# Mutating a minibinder against a DUF397 protein

The target is a DUF397 domain-containing protein from Nocardiopsaceae.

Target sequence: MAAGGPLPHRDRPWTKSSFSTTGEGCVQVRATGNGHVIVGDTKNPNGPVLTVTNTDWTTFLDQVATGTSDYSGRLIPVFQPDGGFILRDTATQATLVFTRAEWDAFHAGVVHGELRPLAAL

Starting minibinder: QITLAELQKAMKQTFKAMDAEDLEDNAEAIEKQIDQSVDSFGKQNPGKYSRKELQRLRKNLKRALAKIRKAKKAASQ

The two are predicted to dock like this:
Amino acid sequence: MAAGGPLPHRDRPWTKSSFSTTGEGCVQVRATGNGHVIVGDTKNPNGPVLTVTNTDWTTFLDQVATGTSDYSGRLIPVFQPDGGFILRDTATQATLVFTRAEWDAFHAGVVHGELRPLAAL
Amino acid sequence: QITLAELQKAMKQTFKAMDAEDLEDNAEAIEKQIDQSVDSFGKQNPGKYSRKELQRLRKNLKRALAKIRKAKKAASQ
């Protein structure tokens, strides 16, 4: 079996940063069968989602891990005065809204190599 | 600033990116994304599109989603 092929649907669970606490919402991500990820919000399980390519997601995560203040590409965060952020899909104009605690947990996970698509390994 | 045609293309590409199981599991969330995206698009283009035009865009995108879901479900059997 080729190790780099997409996983069957039953093996594509939602994942979230291990730094998220039980009582908080968080960024969650799930692989698709077609080289995309679905990005959601655990506090709004029936709310909108973003769908982007693995490359767009990896590009965003690389920027997060680098600590840039000058984000670019498909996904752009808009940081708020209270420390939270709005994640915007620049092609569809869809957004997800997160708190400072959710950002901190997400950032910590990304810095530790979490939330990346398996095909990127 | 994206055009109406560019928004429609991007959203349809998003629907086509998912297999039948992904579409079914996330159908409600994607419909809410359609509503949010059309609303955001209208707000970013004040005075450019009538309420009727934005409602037609929303309806067309939901119809496209339903059509793509049906086609992918048939292909997966």
């Amino acid at each position: 079996m080729a190790a780099g092929g997409p996983l069957p649907h039953r093996d594509r669970p939602w994942t979230k940063s291990s730094f998220s606490t039980t009582g908080e919402g968080c960024v969650q991500v799930r692989a698709t069968g077609n080289g995309h990820v679905i990005v959601g919000d655990t506090k709004n399980p029936n709310g909108p989602v973003l769908t982007v390519t693995n490359t767009d997601w990896t590009t965003f995560l690389d920027q997060v891990a680098t600590g840039t203040s000058d984000y670019s590409g498909r996904l752009i965060p808009v940081f708020q005065p209270d420390g939270g952020f709005i994640l915007r899909d620049t092609a569809t104009q869809a957004t997800l809204v997160f708190t400072r605690a959710e950002w901190d947990a997400f950032h910590a996970g990304v810095v530790h190599g979490e939330l990346r698509p398996l095909a990127a390994l | 600033q994206i055009t109406l045609a560019e928004l429609q293309k991007a959203m349809k590409q998003t629907f086509k990116a998912m297999d039948a199981e992904d579409l079914e599991d996330n159908a409600e969330a994607i419909e809410k994304q359609i509503d949010q995206s059309v609303d955001s698009f209208g707000k970013q283009n004040p005075g450019k599109y009538s309420r009727k035009e934005l409602q037609r865009l929303r309806k067309n995108l939901k119809r496209a989603l339903a059509k793509i879901r049906k086609a992918k479900k048939a292909a997966s059997q």

All structures and binding effects described here are computed, and none is measured.

## Candidate 1: D22F

The D22F mutation gives a large predicted loss against the starting design. Binder Asp22, early in helix 2, forms a salt bridge with target Arg12, rests against Thr32 and hydrogen-bonds to the Gly33 backbone. With phenylalanine, the binder has no reliable modelled position. A rigid, uncharged ring can replace neither polar interaction, which may explain the loss.

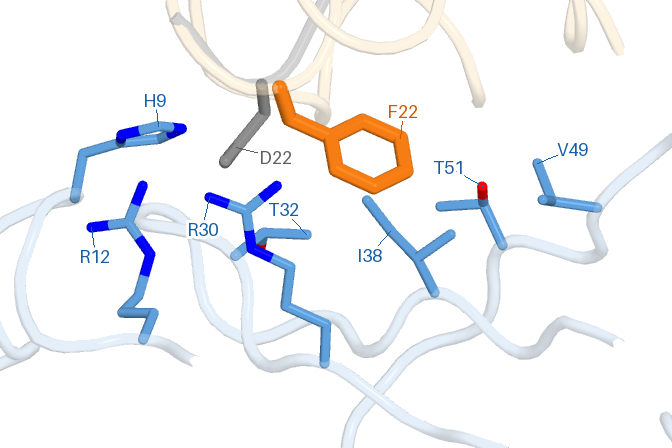
D22F overlaid on the earlier pose near target Arg12, Arg30 and Thr32, with the old side chain gray, the new one orange and target residues blue. Throughout, dashed lines are the polar contacts of just the one model drawn; the text counts only contacts that most of the models share.

## Candidate 2: A10V

A10V also brings a large predicted loss. Binder Ala10, in helix 1, lies against Ala91 in a target loop, whereas the valine variant cannot be placed with confidence. Valine branches close to the backbone and suits helices less well than alanine, so it may disturb this close approach.

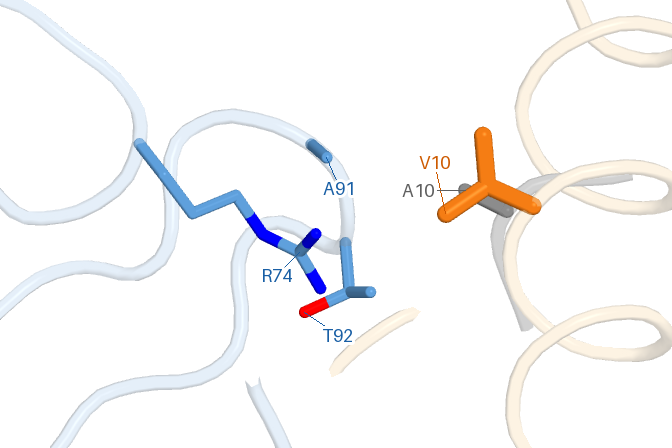
A10V beside target Arg74, Ala91 and Thr92.

## Candidate 3: E28P

E28P yields a predicted gain and becomes the current lead. In helix 2, binder Glu28 only grazes target Asn46, as does the proline. The changes lie elsewhere: the binder's Ala17 backbone bonds to target Thr32, Asp22 shifts from Thr32 and Gly33 toward Ile38, and Gln33 meets Pro48, while Lys32 leaves Gly47. Proline usually disrupts helices, but here it may bend or restrain helix 2 in a way that improves the fit.

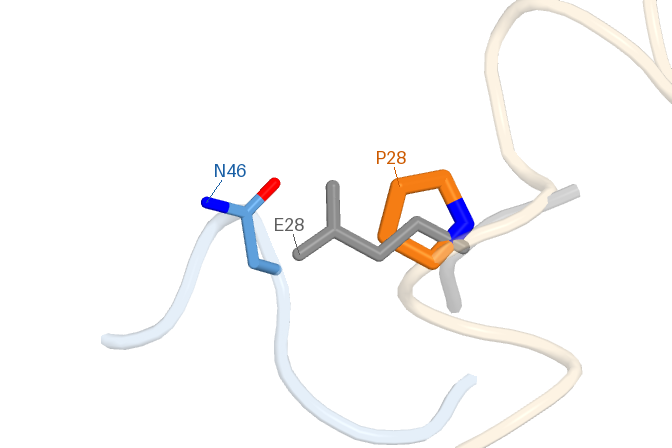
E28P beside target Asn46.

## Candidate 4: D22N

With D22N, the candidate suffers a large predicted loss. In the current lead, binder Asp22 pairs with target Arg12 and Arg30, hydrogen-bonds to His9 and touches Ile38. Asparagine has almost the same shape but no charge, and it leaves the complex without a dependable model. This suggests that shape alone is insufficient beside these arginines.

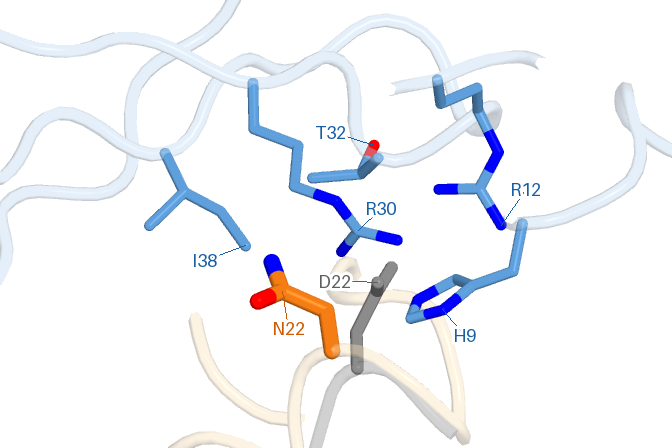
D22N overlaid on the earlier pose, with target His9, Arg12 and Arg30.

## Candidate 5: A29P and Q44R

Combining A29P and Q44R produces a large predicted loss. In helix 2 of the current lead, Ala29 touches target Val49 and Gln44 hydrogen-bonds to Gln93. The mutated binder adopts a different pose, in which Pro29 has no consistent partner and Arg44 merely brushes target Leu121. Consecutive prolines could distort the helix, but either mutation might be responsible.

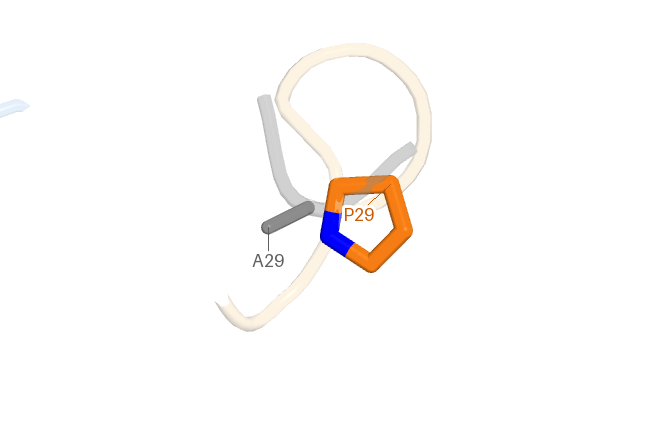
A29P, with the old binder overlaid on the new pose and no target residue near enough to draw.

## Candidate 6: Q36Y

A large predicted loss follows Q36Y. Binder Gln36, midway along helix 2, lies against target Pro48, Ala94 and Thr95, and hydrogen-bonds to both the backbone and side chain of Thr95. Tyrosine retains only the Pro48 contact, and the binder also loses contacts at Ala17, Ala29 and Gln44. An amide can donate and accept hydrogen bonds along a strand, and the bulky ring apparently cannot reproduce that fit.

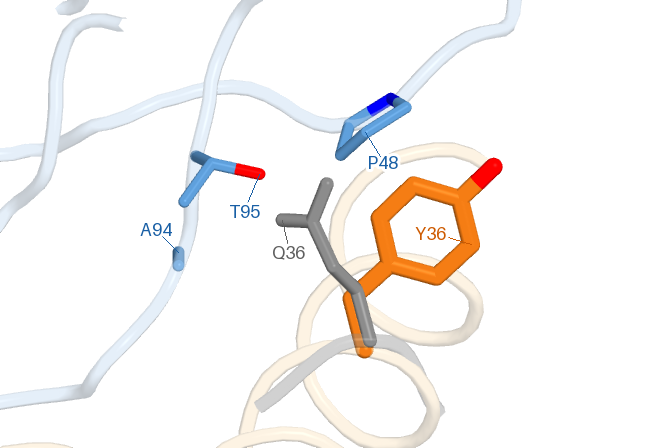
Q36Y with target Pro48, Ala94 and Thr95.

## Candidate 7: E21S

E21S results in a predicted loss. Binder Glu21, at the start of helix 2, hydrogen-bonds to target His9, which serine still touches without bonding. The binder's Ala17 also loses its backbone bond to Thr32, and added contacts at Met18, Asp22 and Lys32 do not compensate. An acidic side chain may suit the histidine better than a short, neutral one.

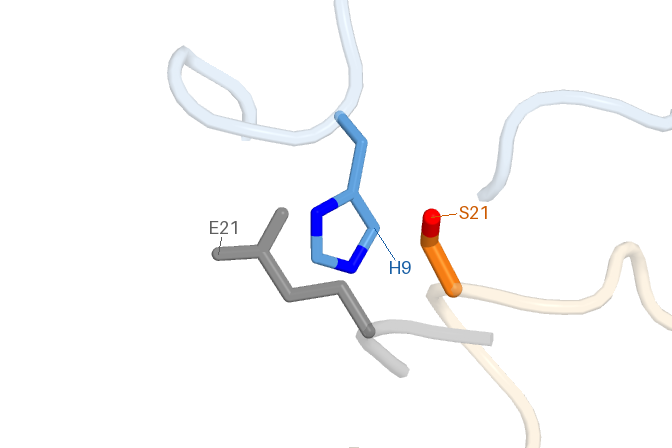
E21S beside target His9.

## Candidate 8: A29E

The outcome of A29E is a large predicted loss. Binder Ala29 sits against Val49 in a target loop, and with glutamate there, no convincing complex emerges. A longer, charged side chain probably finds too little room, or no suitable partner, so close to the loop backbone.

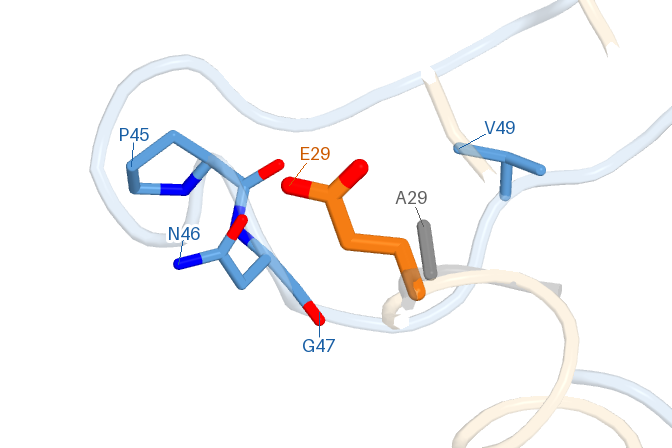
A29E overlaid on the earlier pose, with target Pro45, Asn46, Gly47 and Val49.

## Candidate 9: A29S

A29S delivers a predicted gain and joins E28P in the current lead. Serine keeps alanine's contact with target Val49 and adds hydrogen bonds to the backbone of Pro45 and Gly47. Binder Pro28 settles against Asn46, although Gln44 lies less closely against Gln93. The hydroxyl appears small enough to fit where glutamate does not, while satisfying the loop's polar groups.

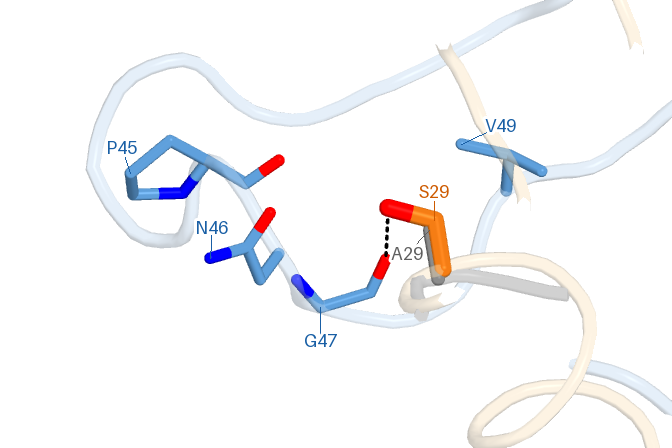
A29S with target Pro45, Asn46, Gly47 and Val49.

## Candidate 10: D22E and S37E

Together, D22E and S37E cause a large predicted loss. In helix 2, binder Asp22 engages target His9 and Arg12, while Ser37 hydrogen-bonds to the Thr92 backbone. The double mutant has no trustworthy pose. Glutamate keeps the charge at position 22 but lengthens its reach, and at position 37 it removes a hydrogen-bond donor. Either change could matter.

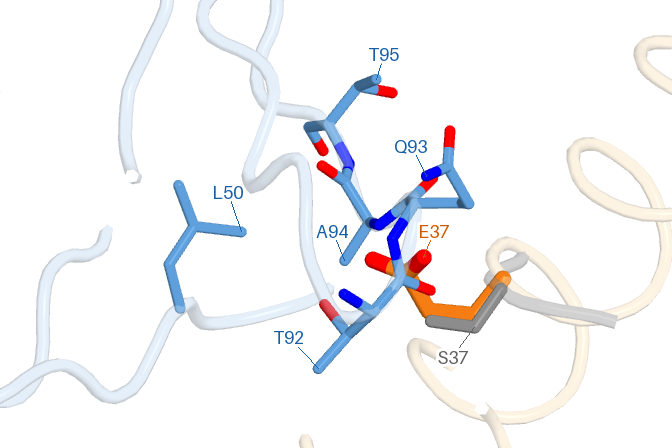
S37E overlaid on the earlier pose, with target Thr92, Gln93, Ala94 and Thr95.

## Candidate 11: A10Y and M18Q

The pair A10Y and M18Q shows a large predicted loss. Binder Tyr10 still meets target Ala91, as alanine does. In the loop between the binder's helices, Gln18 keeps methionine's contact with Ile38 and adds a hydrogen bond to Thr51. However, binder Asp25 loses its salt bridge to target Arg30. That may outweigh the new bond, though it cannot be assigned to either mutation.

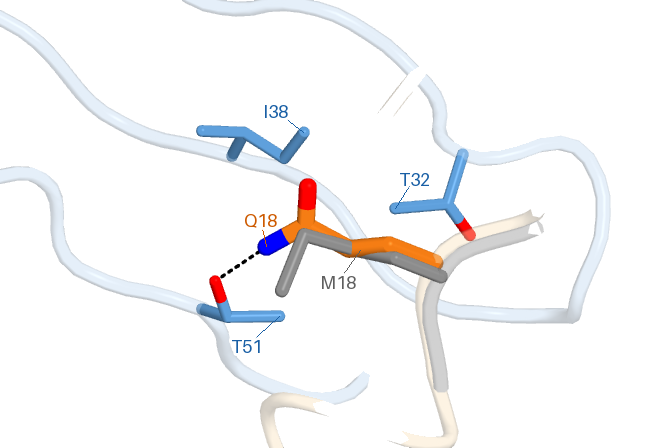
M18Q with target Thr32, Ile38 and Thr51.

## Candidate 12: A17H

A17H leads to a large predicted loss. At the end of binder helix 1, histidine preserves alanine's contact with target His36 and makes a backbone bond to Asn34. Binder Asp22 gains contact with Thr32, but Asp19 loses its salt bridge to Arg12 and Pro28 leaves Asn46. The larger ring may displace the neighboring binder loop and its charge pair.

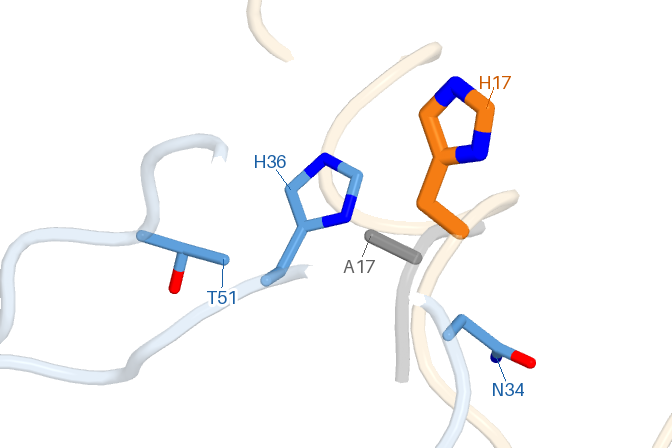
A17H with target Asn34, His36 and Thr51.

## Candidate 13: D22M

For D22M the result is a predicted loss, though milder than with phenylalanine or asparagine. Methionine gives up the aspartate's bonds to target His9 and Arg12 and lies against Arg12, Arg30 and Thr32, while binder Met18 also reaches Thr32. Its flexible chain may recover some contact along the arginines. Why neutral methionine fares better than neutral asparagine remains uncertain.

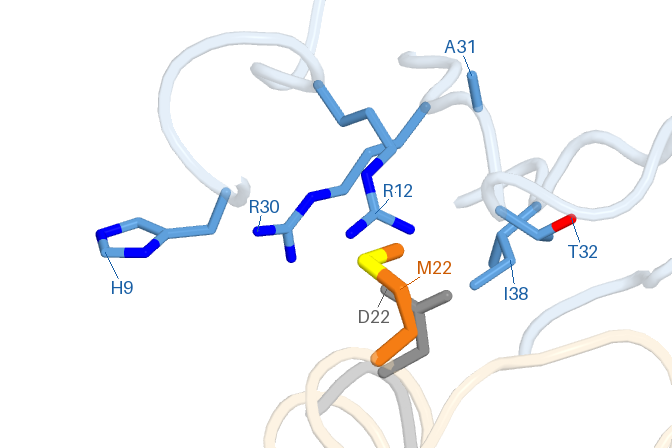
D22M with target His9, Arg12, Arg30 and Thr32.

## Candidate 14: P28E

Restoring glutamate through P28E incurs a predicted loss, so proline stays. Both residues touch target Asn46. With glutamate, binder Asp22 returns to Thr32 and the Gly33 backbone, and Gln33 bonds to Thr92. These added contacts do not explain the loss, which is consistent with proline acting through the binder's shape.

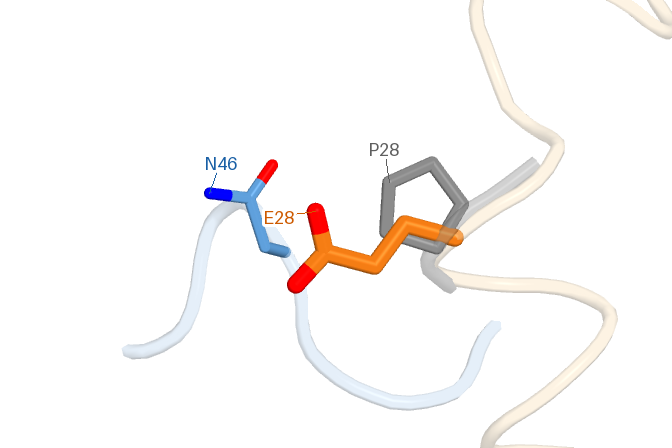
P28E beside target Asn46.

## Candidate 15: K32N and S40N

K32N with S40N gives a predicted gain, and both mutations enter the current lead. In helix 2, binder Lys32 rests against target Gly47 and Pro48. Asn32 keeps the Pro48 contact and hydrogen-bonds to the Asn46 backbone. Asn40, like serine, touches target Gln93 and bonds to its backbone, while binder Gln44 again lies closely against Gln93. The new bond to the loop is a plausible cause, but neither mutation is tested alone.

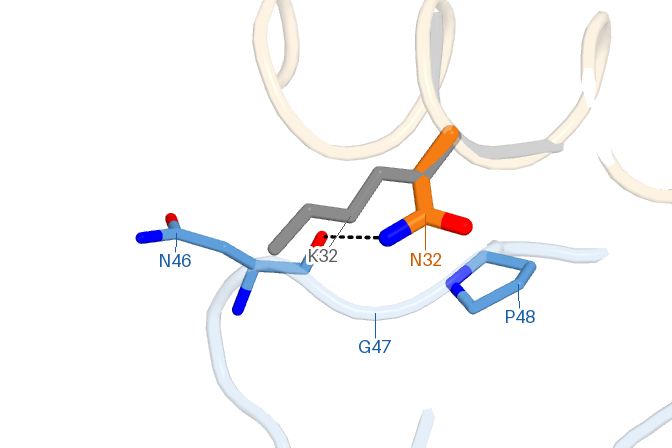
K32N with target Asn46, Gly47 and Pro48.

## Candidate 16: M18L and E21D

M18L and E21D leave predicted binding essentially unchanged, and neither is kept. Binder Leu18 extends methionine's contact with target Ile38 to Thr32 and Thr51, while Asp21 touches His9 as glutamate does. Binder Ala17 loses its backbone bond to Thr32. Preserving a hydrophobic residue and an acid seems acceptable, although opposing effects could cancel.

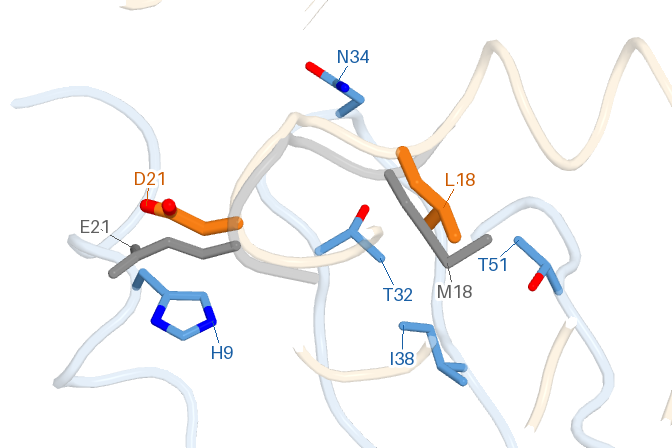
M18L and E21D with target His9, Thr32, Ile38 and Thr51.

## Candidate 17: A17V and Q36N

There is no clear predicted gain or loss from A17V with Q36N, so the current lead stands. Binder Val17 still touches target His36, but its backbone bond moves from Thr32 to Asn34. Asn36 loses glutamine's close contact with Ala94 and Thr95, yet retains the Pro48 contact and hydrogen bonding to Thr95. Binder Ser37 and Asn40 add bonds to the same strand, while Asp22 leaves Ile38. Unlike tyrosine, the shorter amide appears able to fill the polar role at position 36.

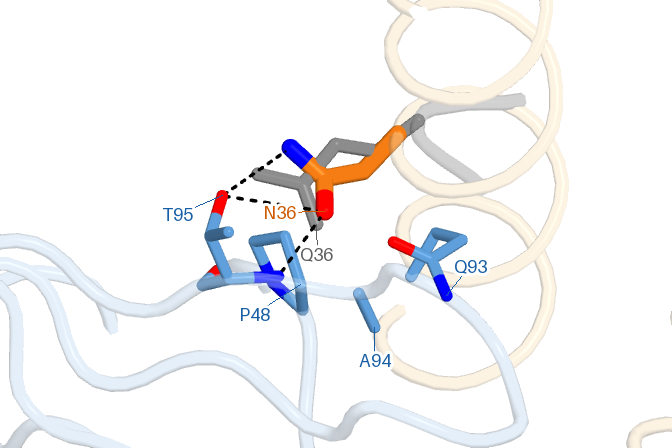
Q36N with target Pro48, Gln93, Ala94 and Thr95.

## Candidate 18: N32Q

N32Q makes little predicted difference and is not carried forward. Like asparagine, binder Gln32 hydrogen-bonds to the target's Asn46 backbone and touches Pro48, and it also reaches Gly47. Either amide length seems to serve this loop.

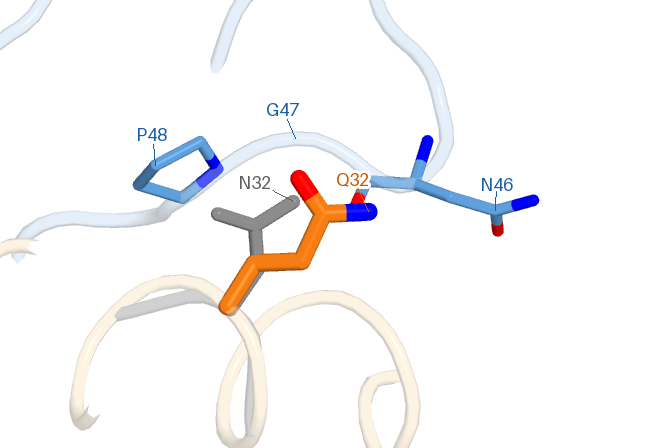
N32Q with target Asn46, Gly47 and Pro48.

## The final design

Candidate 15 is the best design overall. It carries E28P, A29S, K32N and S40N, with a large predicted gain over the start and a confidently modelled interface.

Final sequence: QITLAELQKAMKQTFKAMDAEDLEDNAPSIENQIDQSVDNFGKQNPGKYSRKELQRLRKNLKRALAKIRKAKKAASQ

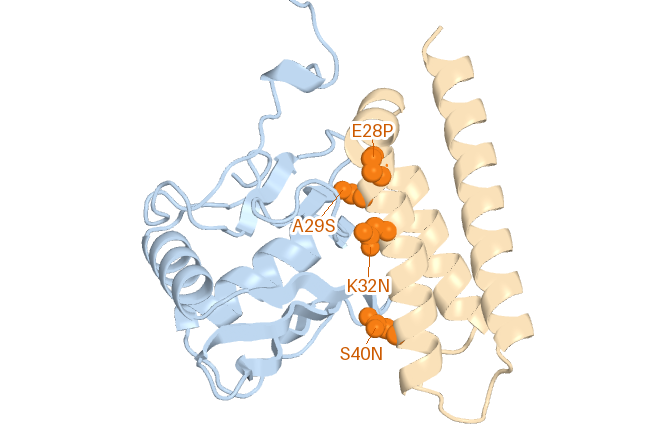
The final complex, with the target pale blue, the binder pale orange and side chains that differ from the start as orange spheres.

## What the target wants from a binder

At target His9, Arg12 and Arg30, the predictions favor acidic partners at binder positions 19, 21, 22 and 25. Aspartate at position 22 fares better than every replacement tested. Avoid neutralizing it or disturbing the salt bridges of Asp19 and Asp25.

Along the target loop from Pro45 to Val49, they favor proline at binder position 28, a small hydrogen-bonding serine at 29 and an amide at 32. Glutamate is disfavored at both 28 and 29.

From target Thr92 to Thr95, the favored design offers neutral polar side chains: an amide at binder position 36, supported by Ser37, Asn40 and Gln44. Avoid a bulky tyrosine at 36.

Finally, the predictions favor alanine at binder position 10 against target Ala91, a compact residue at 17 against His36 and a hydrophobic one at 18 against Ile38. Valine at 10 and histidine at 17 each bring a large predicted loss.